# Design review: a minibinder against a bacterial DUF2384 domain-containing protein

The target is a DUF2384 domain-containing protein from bacteria.

Target sequence: MTVALEYPKGLYGPSPLVDLSDRTVRERLGPAAVKAFFRIMEAWGVRDEQARRLLGGMSNGAFYALKKQPERTLDEDRLRRVSLLVGIFKALNILYDEALADRWMQLPNRNRLFGGETPLDYLMSGGLPAFLTLRRLLDARRAG

Starting binder sequence: SEEERREARRKFREAKRRFKEKLREAEENGNLAELANITDELIDYMLELLRRGEYKELLEEYEETLEEFERRFNEVVEREARARS

Computed backbone of the complex, before any changes:
């Protein structure tokens, strides 16, 4: 089912599949993705240093520029990370009420996947494979 | 079979009792992580029952239990917010 490819309503509208290998598509979606990313970071209470790591690493200067000028483009890897984060954010808000949905990422988690670390730590250390694995975990929980 | 459904219901209620005991302790201690873990464990347990085809008649009780766990999580969050102000 294509539900896992849907983005929050305010960012991308009804769930089209998008080709992120296409530069024109990336330029069009970049500003919306940047806005979505920072909104998610705010909702989860993620600090700037941690947010830079979620984007695959970025200098503090480049990150500050991104925050101030959201019309900048993101490369394909970073857009994929943001796309997966949007999906994770949506899945959490389907599974849980707002209080737990916003806090879940930073609470130590006993699930085998996290081993007592936080899901945020898991994402920061594992790159895109970790984003995909977490997305699949949450999708399995909400689909039943 | 009816016997399988009775066993599933018995196991669910036993599991729910154990979850609630752990939840009470976590709530008393203000342990948000433990409250969230217990909630996740309830969800995962219900997925297990679904895979075995034992889900349907437990759905309402599961949803009520999940709502209760989240309510208690919210109460701890609110308690901590008041303590900071």
């Amino acid at each position: 089912m294509t539900v896992a490819l849907e983005y929050p309503k305010g960012l991308y509208g009804p769930s089209p599949l998008v080709d992120l290998s296409d530069r024109t598509v990336r330029e069009r979606l970049g500003p919306a993705a940047v806005k979505a990313f920072f909104r998610i970071m705010e909702a989860w209470g993620v600090r700037d240093e941690q947010a830079r790591r979620l984007l695959g690493g970025m200098s503090n200067g480049a990150f500050y520029a991104l925050k101030k000028q959201p019309e900048r483009t993101l490369d394909e890897d970073r857009l994929r990370r943001v796309s997966l984060l949007v999906g994770i954010f949506k899945a959490l808000n389907i599974l849980y009420d707002e209080a737990l949905a916003d806090r879940w990422m930073q609470l130590p988690n006993r699930n085998r996947l996290f081993g007592g670390e936080t899901p945020l730590d898991y994402l920061m250390s594992g790159g895109l494979p970790a984003f995909l694995t977490l997305r699949r975990l949450l999708d399995a929980r909400r689909a039943g | 079979s009816e016997e399988e459904r009775r066993e599933a219901r018995r196991k669910f209620r036993e599991a729910k009792r154990r979850f609630k005991e752990k939840l009470r302790e976590a709530e008393e201690n203000g342990n948000l992580a433990e409250l969230a873990n217990i909630t996740d464990e309830l969800i995962d347990y219900m997925l297990e029952l679904l895979r075995r085809g034992e889900y349907k008649e437990l759905l309402e009780e599961y949803e009520e239990t999940l709502e209760e766990f989240e309510r208690r999580f919210n109460e701890v969050v609110e308690r901590e917010a008041r303590a900071r102000s």

All structures and binding changes here are computational predictions, unconfirmed by measurement.

## 1. Candidate D40Q

D40Q is predicted to weaken binding to the target greatly. In the starting design, D40 on binder helix 2 hydrogen-bonds to target Y96 and W104 and lies against target R141, forming a salt bridge. Glutamine is longer and uncharged, so it probably cannot reproduce this arrangement, and the variant has no reliable placement on the target. The starting sequence remains the working design.

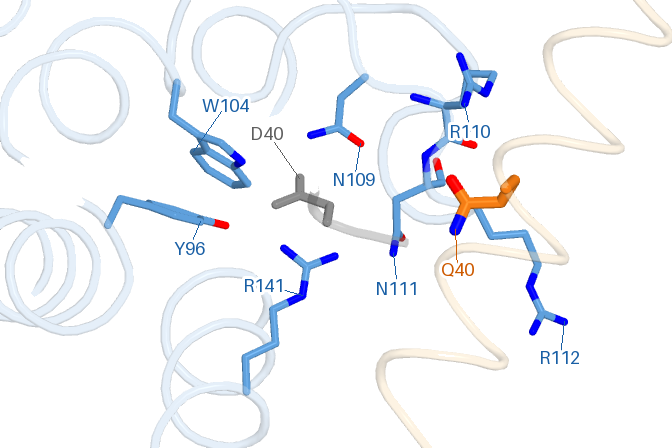
D40Q is overlaid on the earlier pose near target Y96, W104 and R141, with the old side chain gray, the new one orange and target residues blue. The close-ups each come from a single predicted structure, whose polar contacts are dashed; the text counts only contacts that most of the models share.

## 2. Candidate N74R

The N74R variant, modelled in complex with the target, is seemingly a stronger binder. N74 on binder helix 3 hydrogen-bonds to target D97, whereas arginine forms a salt bridge with it and rests against target A99. Pairing opposite charges plausibly explains the gain. Elsewhere, binder L32 picks up target L107, and binder L47 loses contact with target G144. N74R joins the working design.

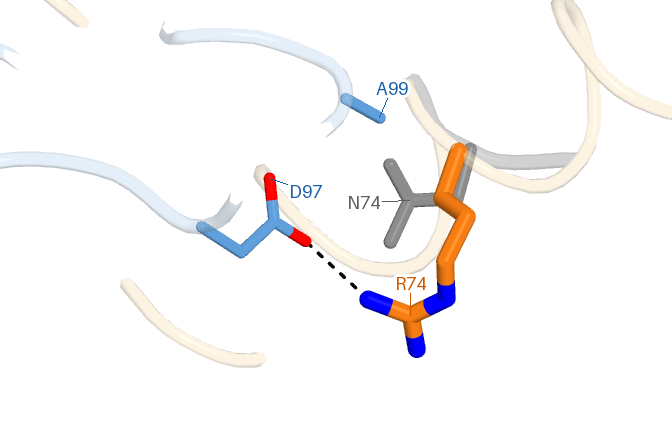
N74R is shown with target D97 and A99.

## 3. Candidate D40S

With D40S, predicted affinity for the target worsens sharply, and no dependable complex emerges. Serine can hydrogen-bond, but it is short and offers target R141 no charge. Since both a longer and a shorter neutral residue fail, the site appears to need aspartate's charge, its reach or both. The binder keeps D40.

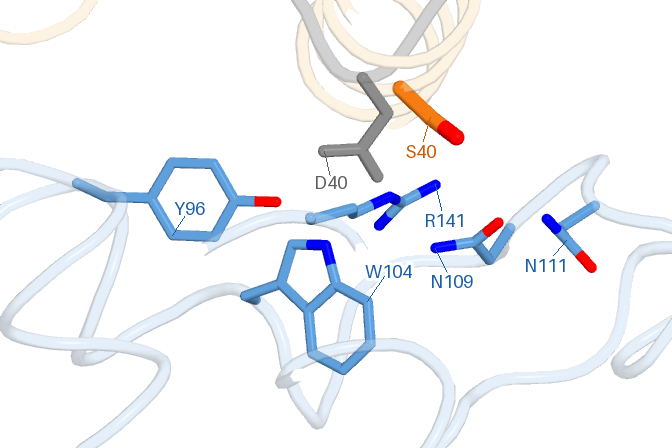
D40S is superimposed on the earlier pose beside target Y96, W104 and R141.

## 4. Candidate E54D

For E54D, the computed effect on binding is an increase. The position lies in a binder loop, where neither glutamate nor aspartate makes lasting contact with the target, so the contacts do not explain the gain. E54D is carried forward alongside N74R.

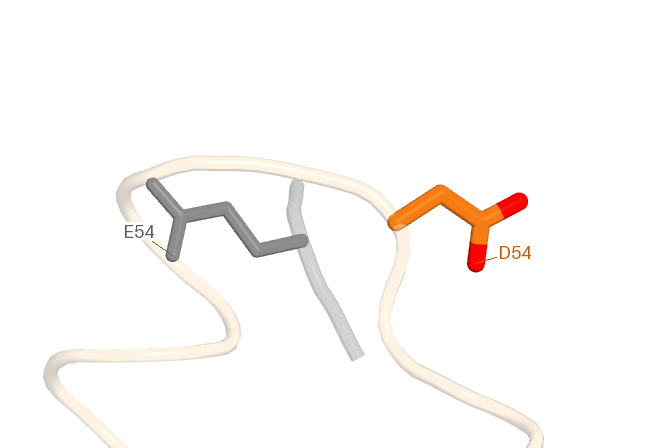
E54D is shown with the old binder overlaid on the new pose and no target residue near enough to draw.

## 5. Candidate A33M

A33M seems to hurt predicted binding badly. A33 on binder helix 2 sits against target loop residues L107 and P108, while the methionine variant cannot be placed with confidence. That close approach probably leaves room for only a small side chain. Alanine stays.

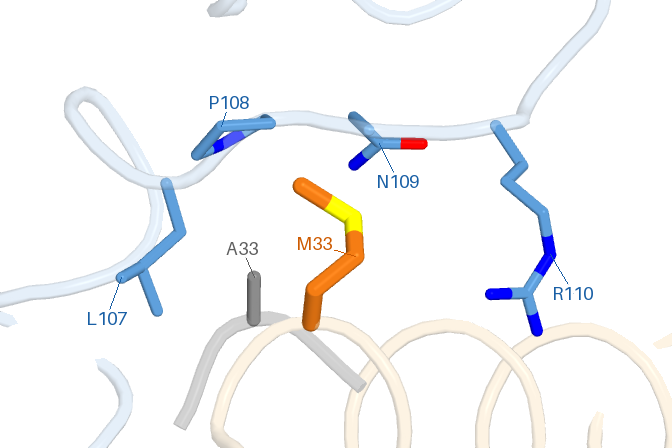
A33M is laid onto the earlier pose next to target L107 and P108.

## 6. Candidate R74Y

As far as predicted binding goes, R74Y is strongly detrimental. Tyrosine preserves the contact with target A99 but gives up the salt bridge to target D97. This suggests that arginine's value lies more in its charge than in its packing. The working design retains R74.

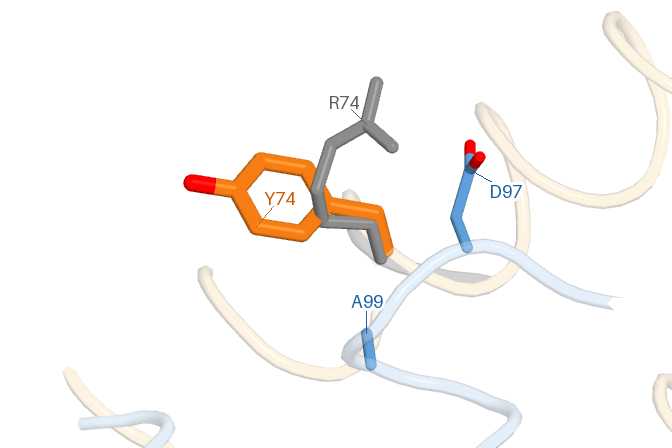
R74Y appears beside target D97 and A99.

## 7. Candidate A36Q

A36Q is expected to weaken binding severely. A36 on binder helix 2 only grazes target L100 and L107, yet glutamine leaves the binding mode uncertain. A larger, polar group may not fit beside these leucines, so light contact need not mean spare room. The change is dropped.

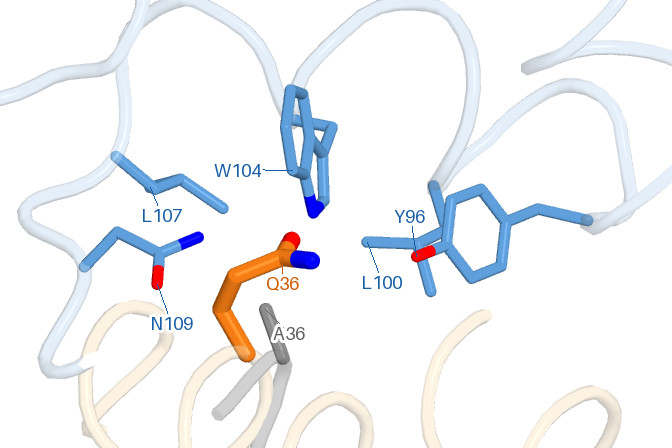
A36Q is overlaid on the earlier pose among target L100, W104 and L107.

## 8. Candidate F73Y

Modelled with the target, the F73Y variant appears to be a much weaker binder. F73 on binder helix 3 nestles among target A99, L100, R103 and L107, whereas the tyrosine variant finds no convincing fit. The added hydroxyl may be crowded, or lack a hydrogen-bond partner, in this largely nonpolar patch. Phenylalanine stays.

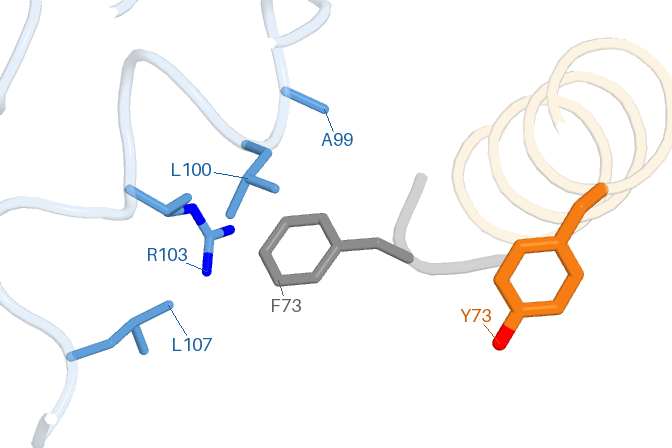
F73Y is laid onto the earlier pose with target A99, L100, R103 and L107.

## 9. Candidate E57R

With E57R, computed affinity falls steeply. Neither side chain at this site on binder helix 3 touches the target consistently, so the contacts leave the loss unexplained. Reversing the charge might disturb the binder's own electrostatics, but that is conjecture. The working design keeps E57.

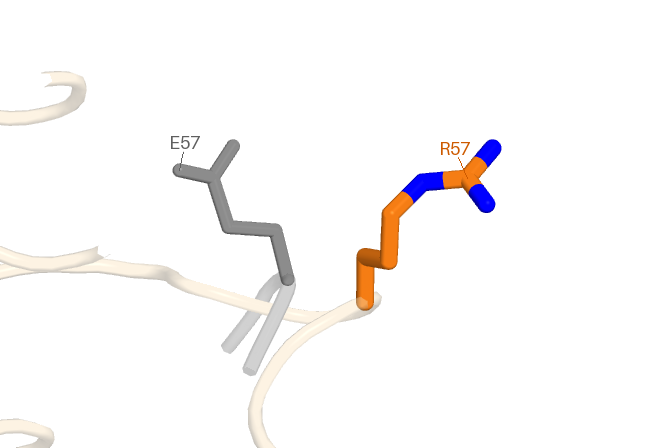
E57R is shown with no target residue close enough to draw.

## 10. Candidate E70N

The predicted result of E70N is an increase in binding. E70 on binder helix 3 lies against target Y96 and D97 and hydrogen-bonds to the D97 backbone, which brings two negative charges together. Asparagine keeps the packing and the hydrogen bond, and probably helps by removing the repulsion. Binder T39 also gains contact with target Y96. E70N joins N74R and E54D in the working design.

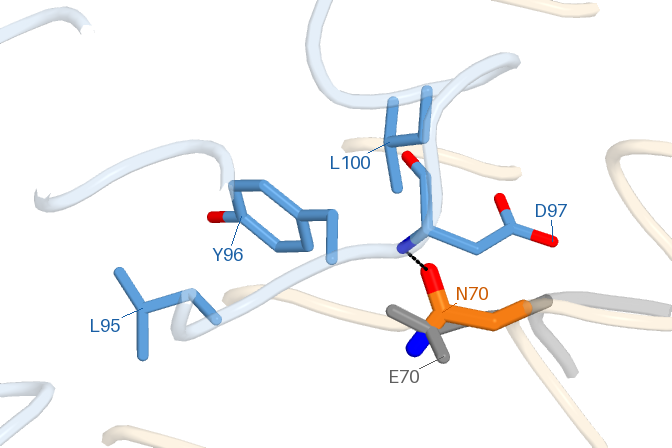
E70N is shown with target L95, Y96, D97 and L100.

## 11. Candidate N37L

N37L seems to hurt binding in the model. N37 on binder helix 2 hydrogen-bonds to the backbone of target P108 and R110. Leucine still leans on R110, but its side chain cannot make those bonds. Binder D40 also loses a hydrogen bond to target N109, and binder E41 its salt bridge to R110, suggesting that asparagine helps align the helix with this target loop. N37 is retained.

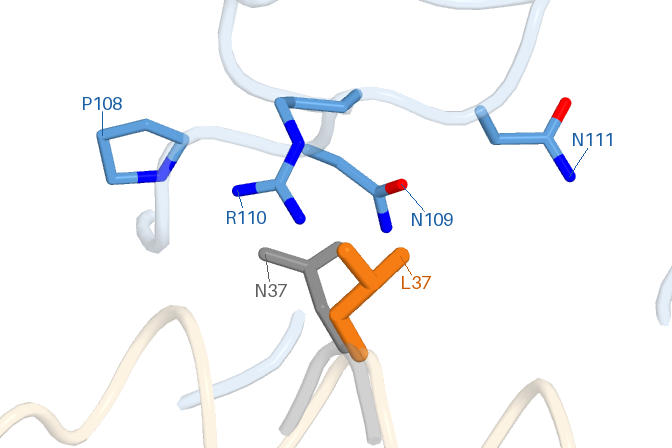
N37L appears beside target P108, N109, R110 and N111.

## 12. Candidate I43Y

For predicted binding to the target, I43Y is detrimental. I43 on binder helix 2 contacts target Y96 and R141. Tyrosine keeps both partners, and also touches target L95 and hydrogen-bonds to its backbone. These added contacts do not account for the loss, though fitting the larger ring may carry a cost. Isoleucine stays.

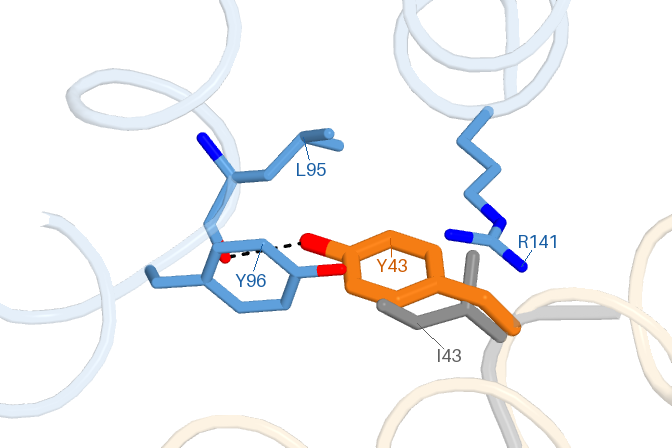
I43Y is shown among target L95, Y96 and R141.

## 13. Candidate T39R

T39R is predicted to weaken binding greatly. T39 on binder helix 2 fits against target Y96 and L100. Arginine keeps Y96 and hydrogen-bonds to the target L95 backbone, but leaves L100, which binder F69 now touches. Binder N70 loses both its contact with Y96 and its bond to the target D97 backbone, so the long, charged side chain probably disrupts its neighbours. The change is discarded.

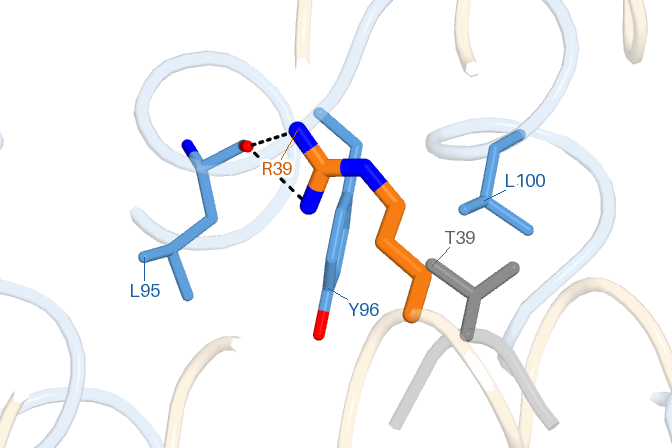
T39R is shown with target L95, Y96 and L100.

## 14. Candidate E41L

The E41L variant, modelled in the complex, seems about the same as a binder. E41 on binder helix 2 forms a salt bridge with target R110, while leucine has no persistent target partner. The bridge may be dispensable because binder E34 also pairs with R110. The working design keeps E41.

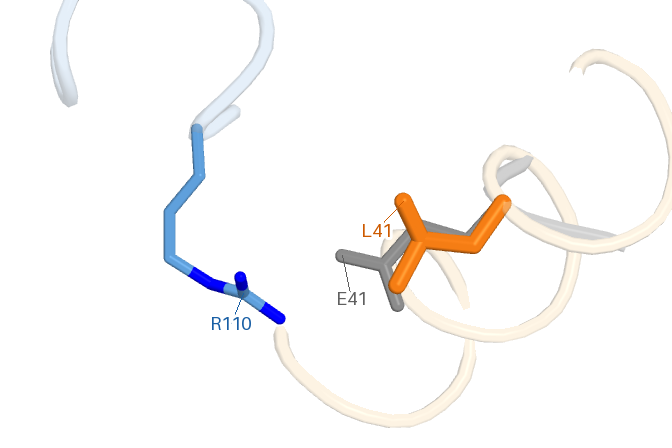
E41L appears next to target R110.

## 15. Candidate L66I

With L66I, expected affinity for the target worsens. Both residues at this site on binder helix 3 merely brush target L95, so the contacts offer no explanation. Isoleucine branches closer to the backbone and may suit the helix less well. Leucine stays.

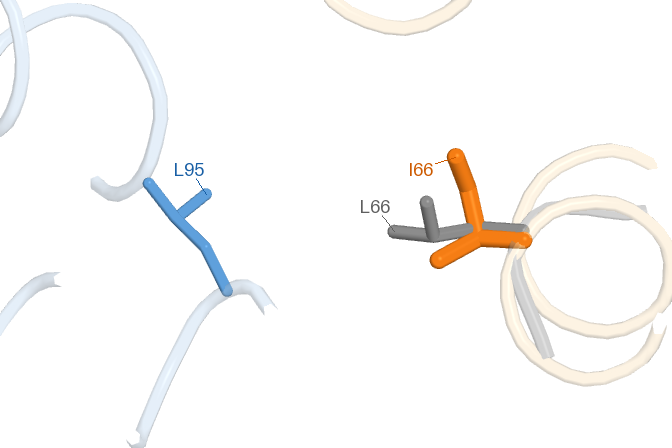
L66I is shown near target L95.

## 16. Candidate F73Y

For F73Y, now made in a working design that carries E70N, the computed effect is again a large decrease in binding. Phenylalanine's fit against target A99, L100, R103 and L107 once more gives way to an uncertain complex. The hydroxyl appears unwelcome in either background, and the binder keeps F73.

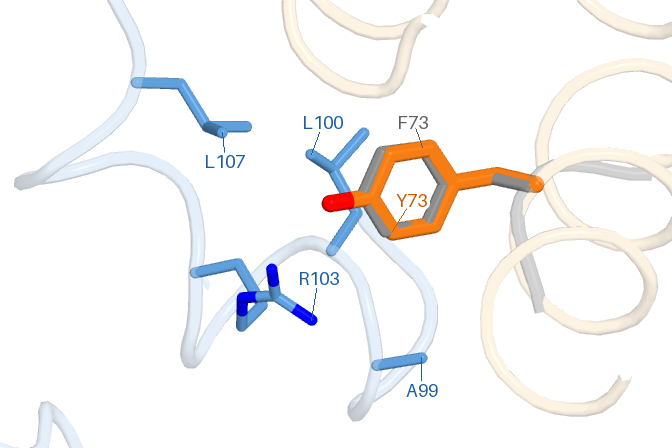
F73Y is superimposed on the earlier pose beside target A99, L100, R103 and L107.

## 17. Candidate R74D

As far as modelled binding goes, R74D is highly detrimental. Aspartate loses the contact with target A99 and replaces the salt bridge to target D97 with a nearby negative charge. Together with the asparagine and tyrosine results, this points to a preference for positive charge here. R74 stays.

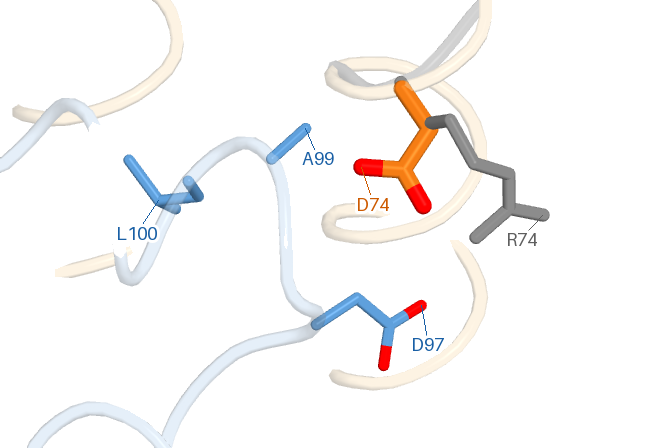
R74D is shown with target D97, A99 and L100.

## The resulting design and what the target wants

The best design carries N74R, E54D and E70N. It is predicted to bind far better than the start, and its interface is modelled with confidence.

Final binder sequence: SEEERREARRKFREAKRRFKEKLREAEENGNLAELANITDELIDYMLELLRRGDYKELLEEYEETLEEFNRRFREVVEREARARS

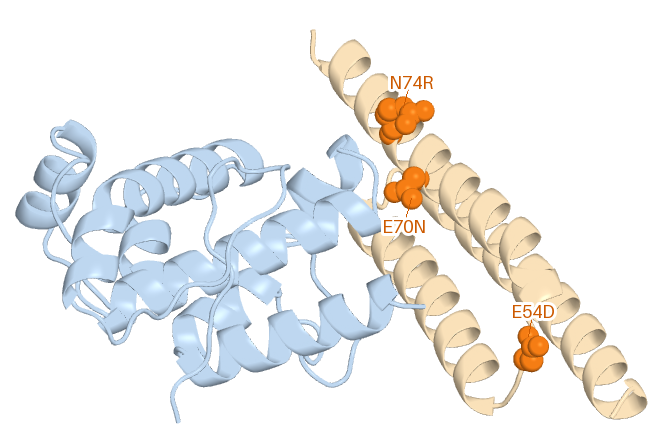
The whole final complex shows the target in pale blue, the binder in pale orange and the side chains that differ from the start as orange spheres.

On binder helix 2, the predictions favor aspartate at 40 to engage target Y96, W104, N109 and R141, and asparagine at 37 to bond to the target loop's backbone. Around them, they prefer alanine at 33 and 36, threonine at 39 and isoleucine at 43 to the larger replacements tried. The salt bridge from binder E41 looks optional, while those from binder E34 and D44, to target R110 and R141 respectively, are untested.

On helix 3, the predictions favor phenylalanine at 73 for the nonpolar patch, with a neutral amide at 70 and arginine at 74 beside target D97. They also prefer binder D54, E57 and L66, for reasons the contacts do not reveal. They argue against negative charge near target D97, a hydroxyl on the ring at binder position 73, a neutral residue at 40, and extra bulk where helix 2 meets the target closely.